Researcher: A methionine on a loop of the target, YahA, lies against two helices of a 93-residue minibinder.

The target sequence is: MTDLTVANTILAQLGGNRFRMMTGAKNFVGAADSLMFQIPTSKKINKVRVTLTADDLYTVEFMNFSMKKLACVTLKTVEGIYFDMLQEVFTEATGLYTRL

The starting binder is: NDDEDESPEAYHKREIEVARMLYEELKKKNGGKPVTAEQFLSYILKKMFGVDPPPQFLSPDHQDLLIDIVEPVLEELDKKLLKEFKAYVRKFN

The predicted pose of the binder on its target:
């Protein structure tokens, strides 16, 4: 399997297994510079993509995906995020806590 | 929001229904040639999960979900592809 250092790093910085347990996040997809996942417990923002940009900062896209419409709509994009702010940005946008 | 008020069971049935539609579309587009596992997975990820191919990694729960979605469709319509699809999806761990 391919080395997924960026995607694994993003998941760890979000909180790893605790992030999954606290938010219900699942169906993770890793690409070269990004991690994408779904949050089935959330009605409005139910899909998130975190991308590492060339300046070593993160861009987070908060999306709604509709199975009925087969459509994905970006609801909010936050750019220029330092790694240690990922959890706070996520919580502010989604209302979901990432740690106890 | 009408898309997010469904029970998990109803949502899963819709996923299966959509996967069946996508398989039939690909079968038509292939002009009688077999649908491949790579082709079907890429189409499902794009249309049903908003993932631009190719992924490098699919979490184990995502792999399980994809198999659960296609199994009732392919068991009925294309048992050879079902075997190939299961093997292909597991490569993304």
């Amino acid at each position: 399997m391919t080395d997924l250092t960026v995607a694994n790093t993003i998941l760890a910085q979000l909180g790893g297994n605790r992030f999954r347990m606290m938010t219900g996040a699942k169906n993770f997809v890793g690409a070269a510079d990004s991690l994408m996942f779904q949050i089935p417990t959330s009605k409005k923002i139910n899909k998130v993509r975190v991308t590492l940009t060339a300046d070593d900062l993160y861009t987070v896209e908060f999306m709604n995906f509709s199975m009925k419409k087969l459509a994905c709509v970006t609801l909010k994009t936050v750019e220029g995020i330092y790694f240690d702010m990922l959890q706070e940005v996520f919580t502010e946008a989604t209302g979901l806590y990432t740690r106890l | 929001n009408d898309d997010e008020d469904e029970s998990p069971e109803a949502y899963h049935k819709r996923e299966i229904e959509v996967a069946r539609m996508l398989y039939e579309e690909l079968k038509k587009k292939n002009g009688g040639k077999p649908v491949t596992a790579e082709q079907f997975l890429s189409y499902i990820l794009k249309k049903m999960f908003g993932v631009d191919p190719p992924p490098q990694f699919l979490s184990p729960d995502h792999q399980d979900l994809l198999i659960d979605i296609v199994e009732p469709v392919l068991e009925e319509l294309d048992k050879k592809l079902l075997k190939e699809f299961k093997a292909y999806v597991r490569k993304f761990n």

How do they fit together?

Modeller: All structures and outcomes here are computed, so even a believable effect on binding remains unmeasured. That methionine, M67, meets binder residues Y11, R14, E15 and M48. Nearby, the binder's short strand and following loop form backbone hydrogen bonds with target G30 and F28, and its third helix reaches target N27.

Researcher: What does Y to W at position 11, in the first helix, do?

Modeller: It scores below the starting design, which remains the running best. Either ring rests against target M67, so the contacts don't explain the drop; the larger indole may simply fit less comfortably.

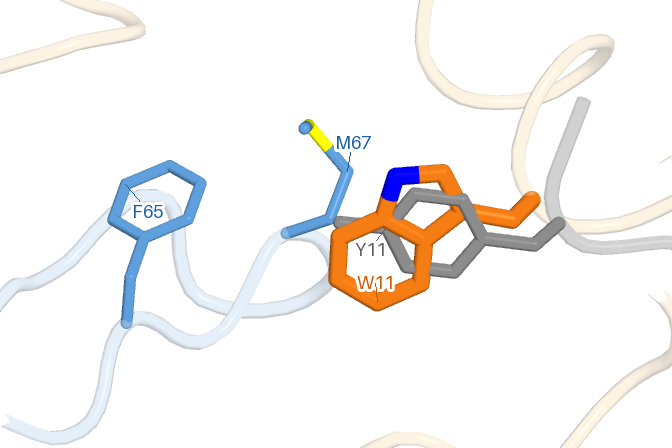
Y to W at position 11 beside target F65 and M67, with the old side chain gray, the new one orange and target residues blue. Dashes in these pictures mark polar contacts in a single prediction; the discussion ignores those that don't recur across predictions.

Researcher: And E to Q at position 15, in the same helix?

Modeller: This design comes out ahead in the prediction and becomes the running best. Glutamine keeps the contact with target M67, and a neutral amide may suit that greasy neighbour better than a charge. Elsewhere, binder P55 gains contact with target V29, while binder R14 loses M67.

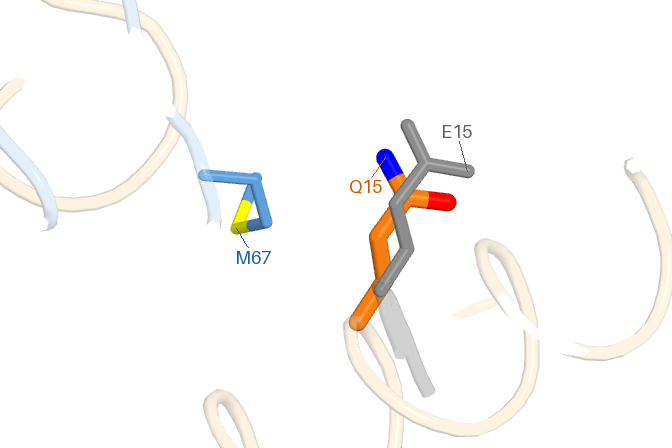
E to Q at position 15, with target M67.

Researcher: What about F to Y at position 57, on the strand?

Modeller: It outperforms the running best in silico and is carried forward. Both residues lie against target L4 and G30 and share a backbone hydrogen bond with G30. Binder R14 regains target M67, but the added hydroxyl has no evident partner, leaving the cause unclear.

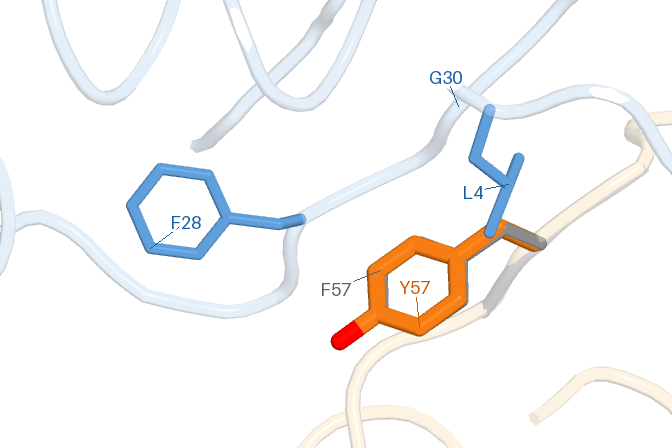
F to Y at position 57, with target L4, F28 and G30.

Researcher: How does H to L at position 62, in the third helix, fare?

Modeller: It scores about level, so histidine stays. Leucine sits against target N27 just as histidine does, suggesting that this contact doesn't require the ring. Binder G50 gains a backbone hydrogen bond to target K47, while binder P55 parts from target V29.

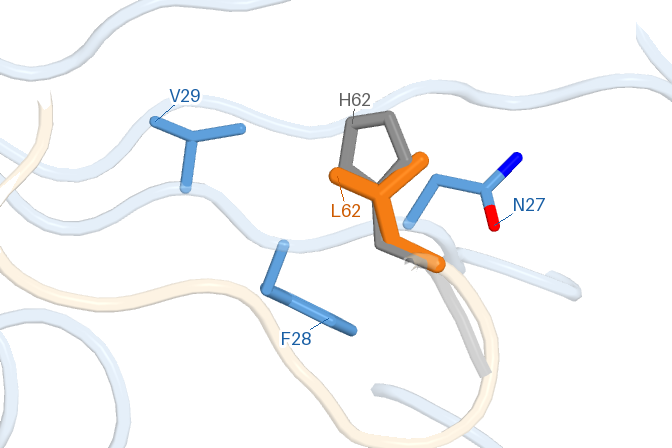
H to L at position 62, with target N27, F28 and V29.

Researcher: And Q to D at position 56, on the strand?

Modeller: The prediction hardly moves, and glutamine remains. The shorter aspartate still touches target T2 and leans on A31 in place of A32. Hydrogen bonds to the target backbone at G30 and A32 both survive, which may explain the tolerance.

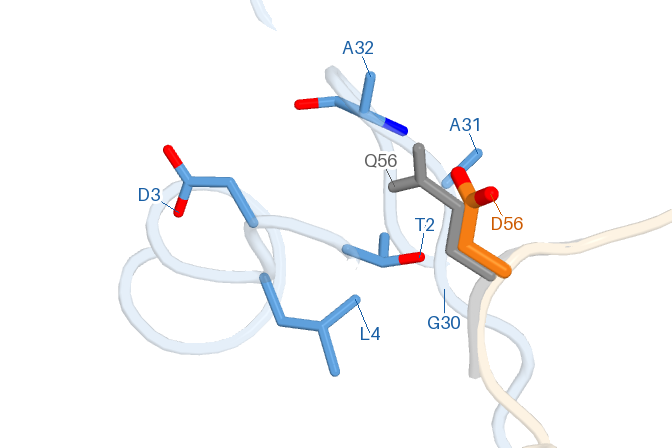
Q to D at position 56, with target T2, G30, A31 and A32.

Researcher: What happens with D to F at position 61, in the third helix?

Modeller: It is predicted to impair binding severely and is discarded. Aspartate hydrogen-bonds to the backbone of target N27, which a phenyl ring cannot do. The variant has no reliable placement on the target, so blaming the lost bond or the added bulk is an inference.

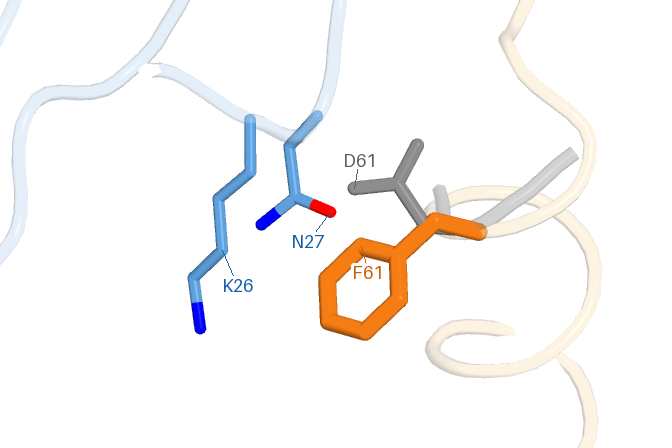
D to F at position 61, with the variant overlaid on the earlier design's pose near target K26 and N27.

Researcher: What about N to F at position 1, in the terminal loop?

Modeller: It roughly ties with the running best and isn't kept. Asparagine only grazes target N64, F65 and S66, whereas phenylalanine settles against K44, N64 and L75. Binder D2 also picks up target S66 and a hydrogen bond to the M67 backbone. Extra contact at a probably mobile end need not help.

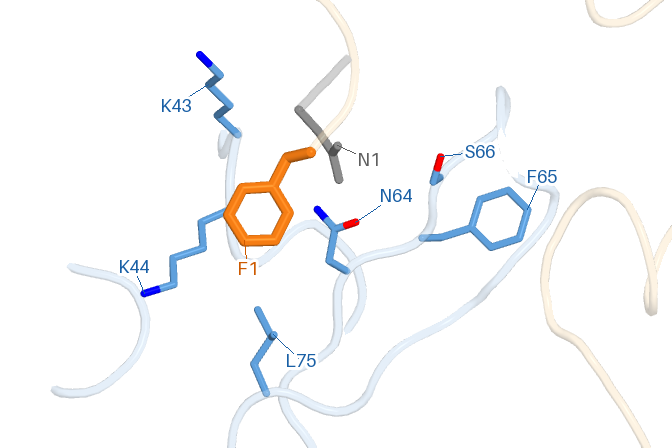
N to F at position 1, with target K44, N64, F65, S66 and L75.

Researcher: And G to A at position 50, just after the second helix?

Modeller: That is predicted to stabilize the complex, giving a new running best. Glycine only brushes target M36, R49 and F65, while alanine nestles against K47 and C72 on the target's strands. Its methyl group plausibly fills a small gap, and may also stiffen the binder's loop.

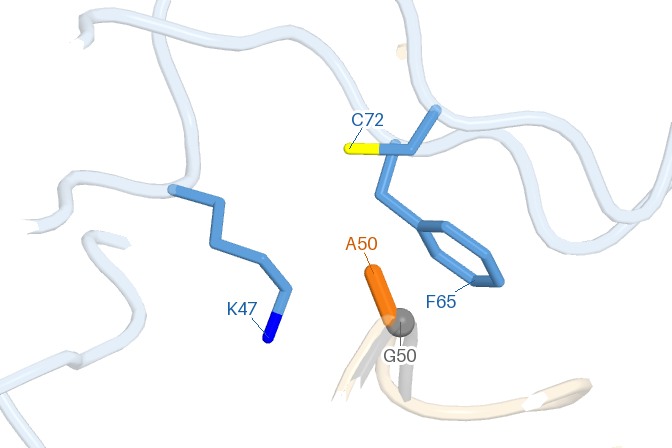
G to A at position 50, with target K47, F65 and C72.

Researcher: How about D to N at position 3, in the terminal loop?

Modeller: Predicted binding is essentially unchanged, so aspartate stays. Its faint touch on target S66 gives way to no lasting contact, suggesting that the charge contributes little.

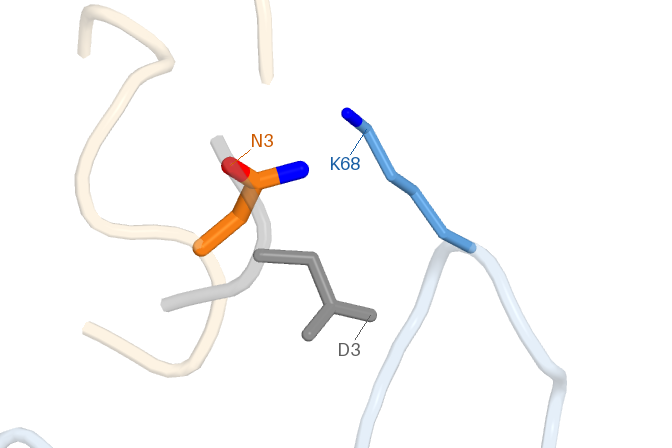
D to N at position 3 near target K68, with the old binder overlaid on the new pose.

Researcher: What does F to R at position 49, in the second helix, do?

Modeller: The design falls far behind in the prediction, and phenylalanine is retained. The backbone hydrogen bond from F49 to target K47 disappears, arginine merely skims target M36, and binder A50 loses its contact with K47 too. Replacing a hydrophobic ring with a flexible, charged side chain probably displaces this segment, perhaps aided by repulsion from that lysine.

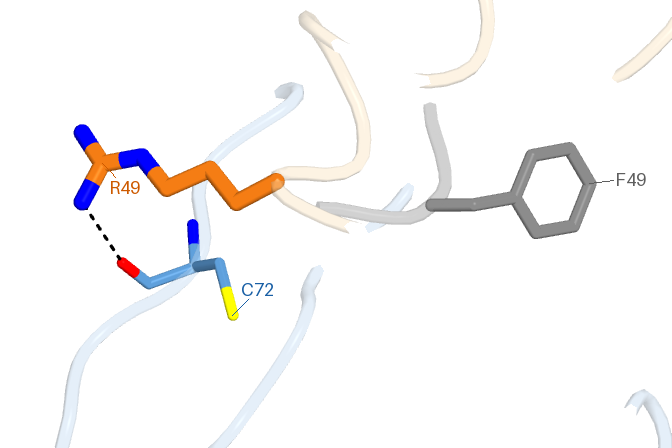
F to R at position 49 near target C72, with the old binder overlaid on the new pose.

Researcher: And Q to M at position 56?

Modeller: It scores much like the running best, which stands. Methionine spreads across target T2, D3, L4, A31 and A32 and keeps the backbone pairing with G30, but gives up glutamine's hydrogen bond to A32. The wider contact and the lost bond may offset each other.

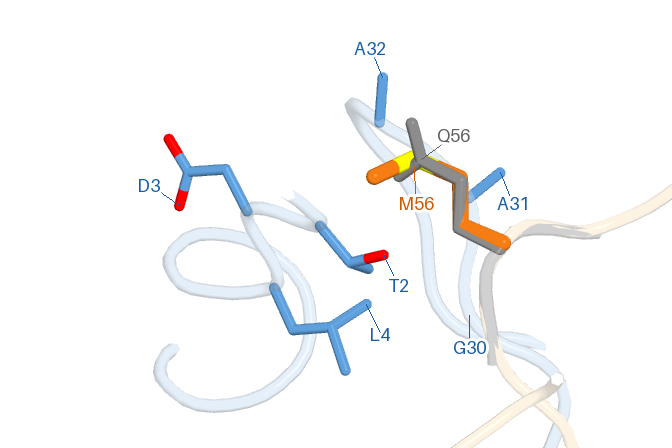
Q to M at position 56, with target T2, D3, L4, G30, A31 and A32.

Researcher: What comes of D to E at position 3?

Modeller: It comes out neither ahead nor behind and isn't adopted. The longer glutamate turns a glancing contact with target S66 into a closer, hydrogen-bonded one. Such a bond may gain little if it has to compete with water.

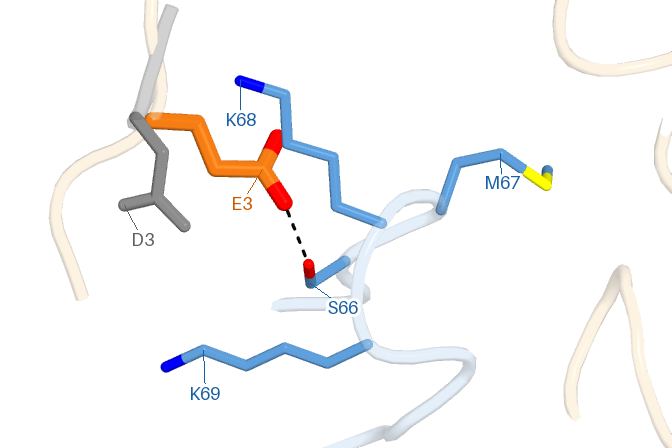
D to E at position 3, with target S66, M67, K68 and K69.

Researcher: How does Y to F at position 57 fare?

Modeller: This reversal scores about the same, so tyrosine stays. Contacts with target L4 and G30 persist, including the backbone bond. That casts doubt on tyrosine's earlier advantage: with binder A50 present, the hydroxyl appears dispensable.

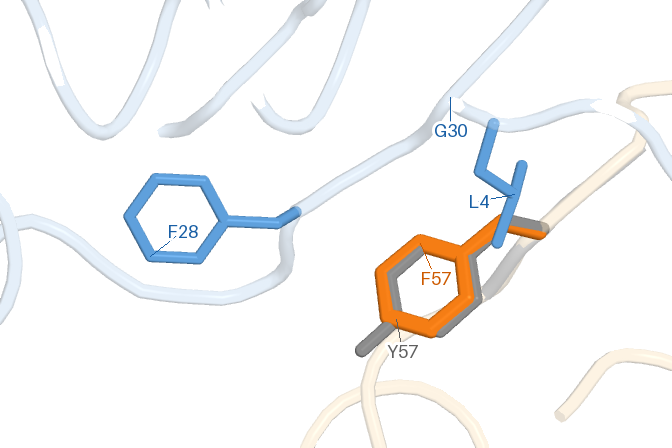
Y to F at position 57, with target L4, F28 and G30.

Researcher: And N to D at position 1?

Modeller: There is no real change in silico, and asparagine remains. In the running best, binder N1 now makes a backbone hydrogen bond with target K43. Aspartate holds no stable contact, so that bond seems to matter little.

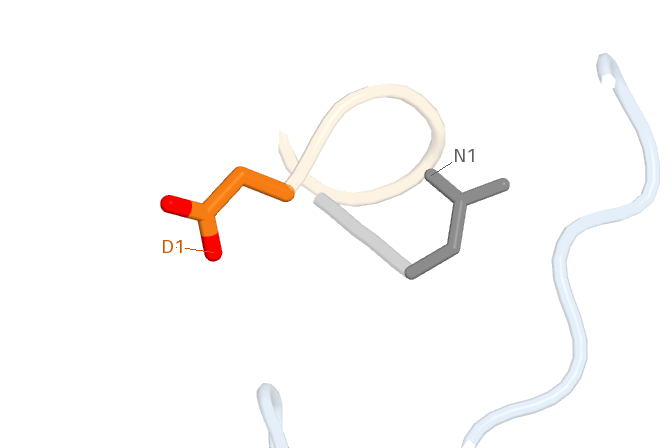
N to D at position 1, with the old binder overlaid on the new pose and no target residue near enough to draw.

Researcher: What about D to Y at position 2, in the same loop?

Modeller: It draws level with the running best and is set aside. Aspartate has no consistent target partner, and tyrosine only brushes target P40, apparently finding nowhere to bury its ring.

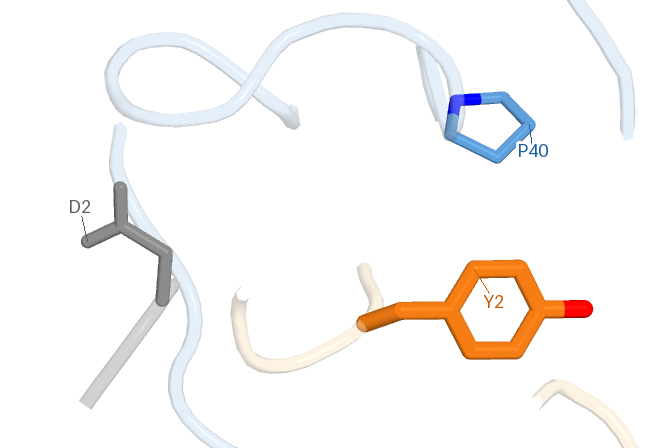
D to Y at position 2 near target P40, with the old binder overlaid on the new pose.

Researcher: And E to Q at position 4?

Modeller: The prediction is about even, so glutamate stays. Neither residue keeps hold of the target from this loop position, which may be why removing the charge does so little.

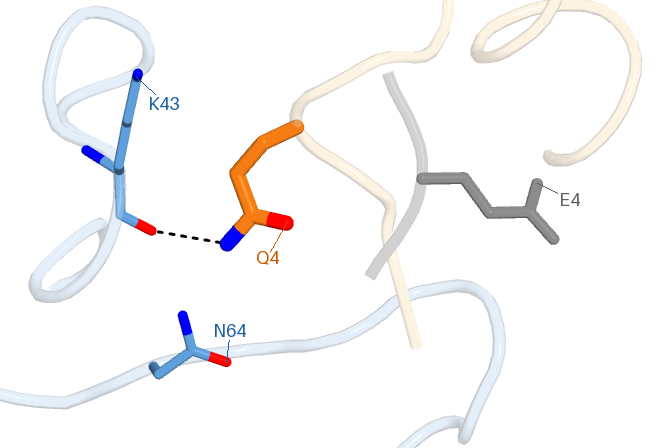
E to Q at position 4 near target K43 and N64, with the old binder overlaid on the new pose.

Researcher: What does D to S at position 3 do?

Modeller: It performs on a par with the running best and isn't taken up. Serine loses aspartate's marginal contact with target S66, consistent with a position that carries little of the interface.

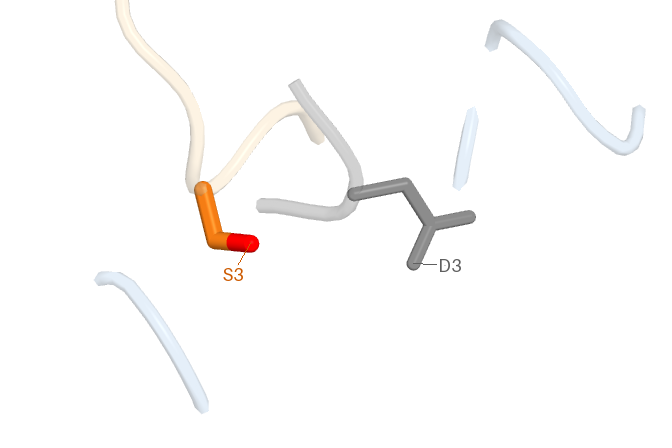
D to S at position 3, with the old binder overlaid on the new pose and no target residue near enough to draw.

Researcher: Which design is best overall?

Modeller: The one combining three substitutions: E to Q at position 15, G to A at position 50 and F to Y at position 57. It scores far above the start, and its interface is predicted with confidence.

Its sequence is: NDDEDESPEAYHKRQIEVARMLYEELKKKNGGKPVTAEQFLSYILKKMFAVDPPPQYLSPDHQDLLIDIVEPVLEELDKKLLKEFKAYVRKFN

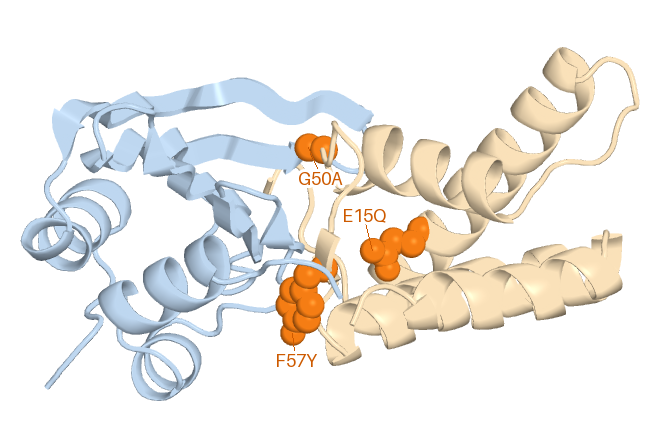
The whole final complex, with the target pale blue, the binder pale orange and side chains that differ from the start as orange spheres.

Researcher: So what does this target want from a binder?

Modeller: Around target M67, the predictions favor neutral glutamine over glutamate at binder position 15, and tyrosine over tryptophan at 11. Beside target K47 they favor phenylalanine at 49, followed by a small alanine at 50 that also reaches target C72.

The modelled interface also keeps backbone pairing from binder positions 56, 57 and 59 to target G30 and F28. Position 56 accepts glutamine, aspartate or methionine, and 57 suits an aromatic ring against target L4, with an uncertain edge for tyrosine. At target N27, the predictions favor a short hydrogen-bonding aspartate at binder position 61, while 62 takes histidine or leucine.

Above all, they argue against arginine at 49 and phenylalanine at 61. The substitutions in the binder's first four residues offer no predicted gain, even when they add contacts.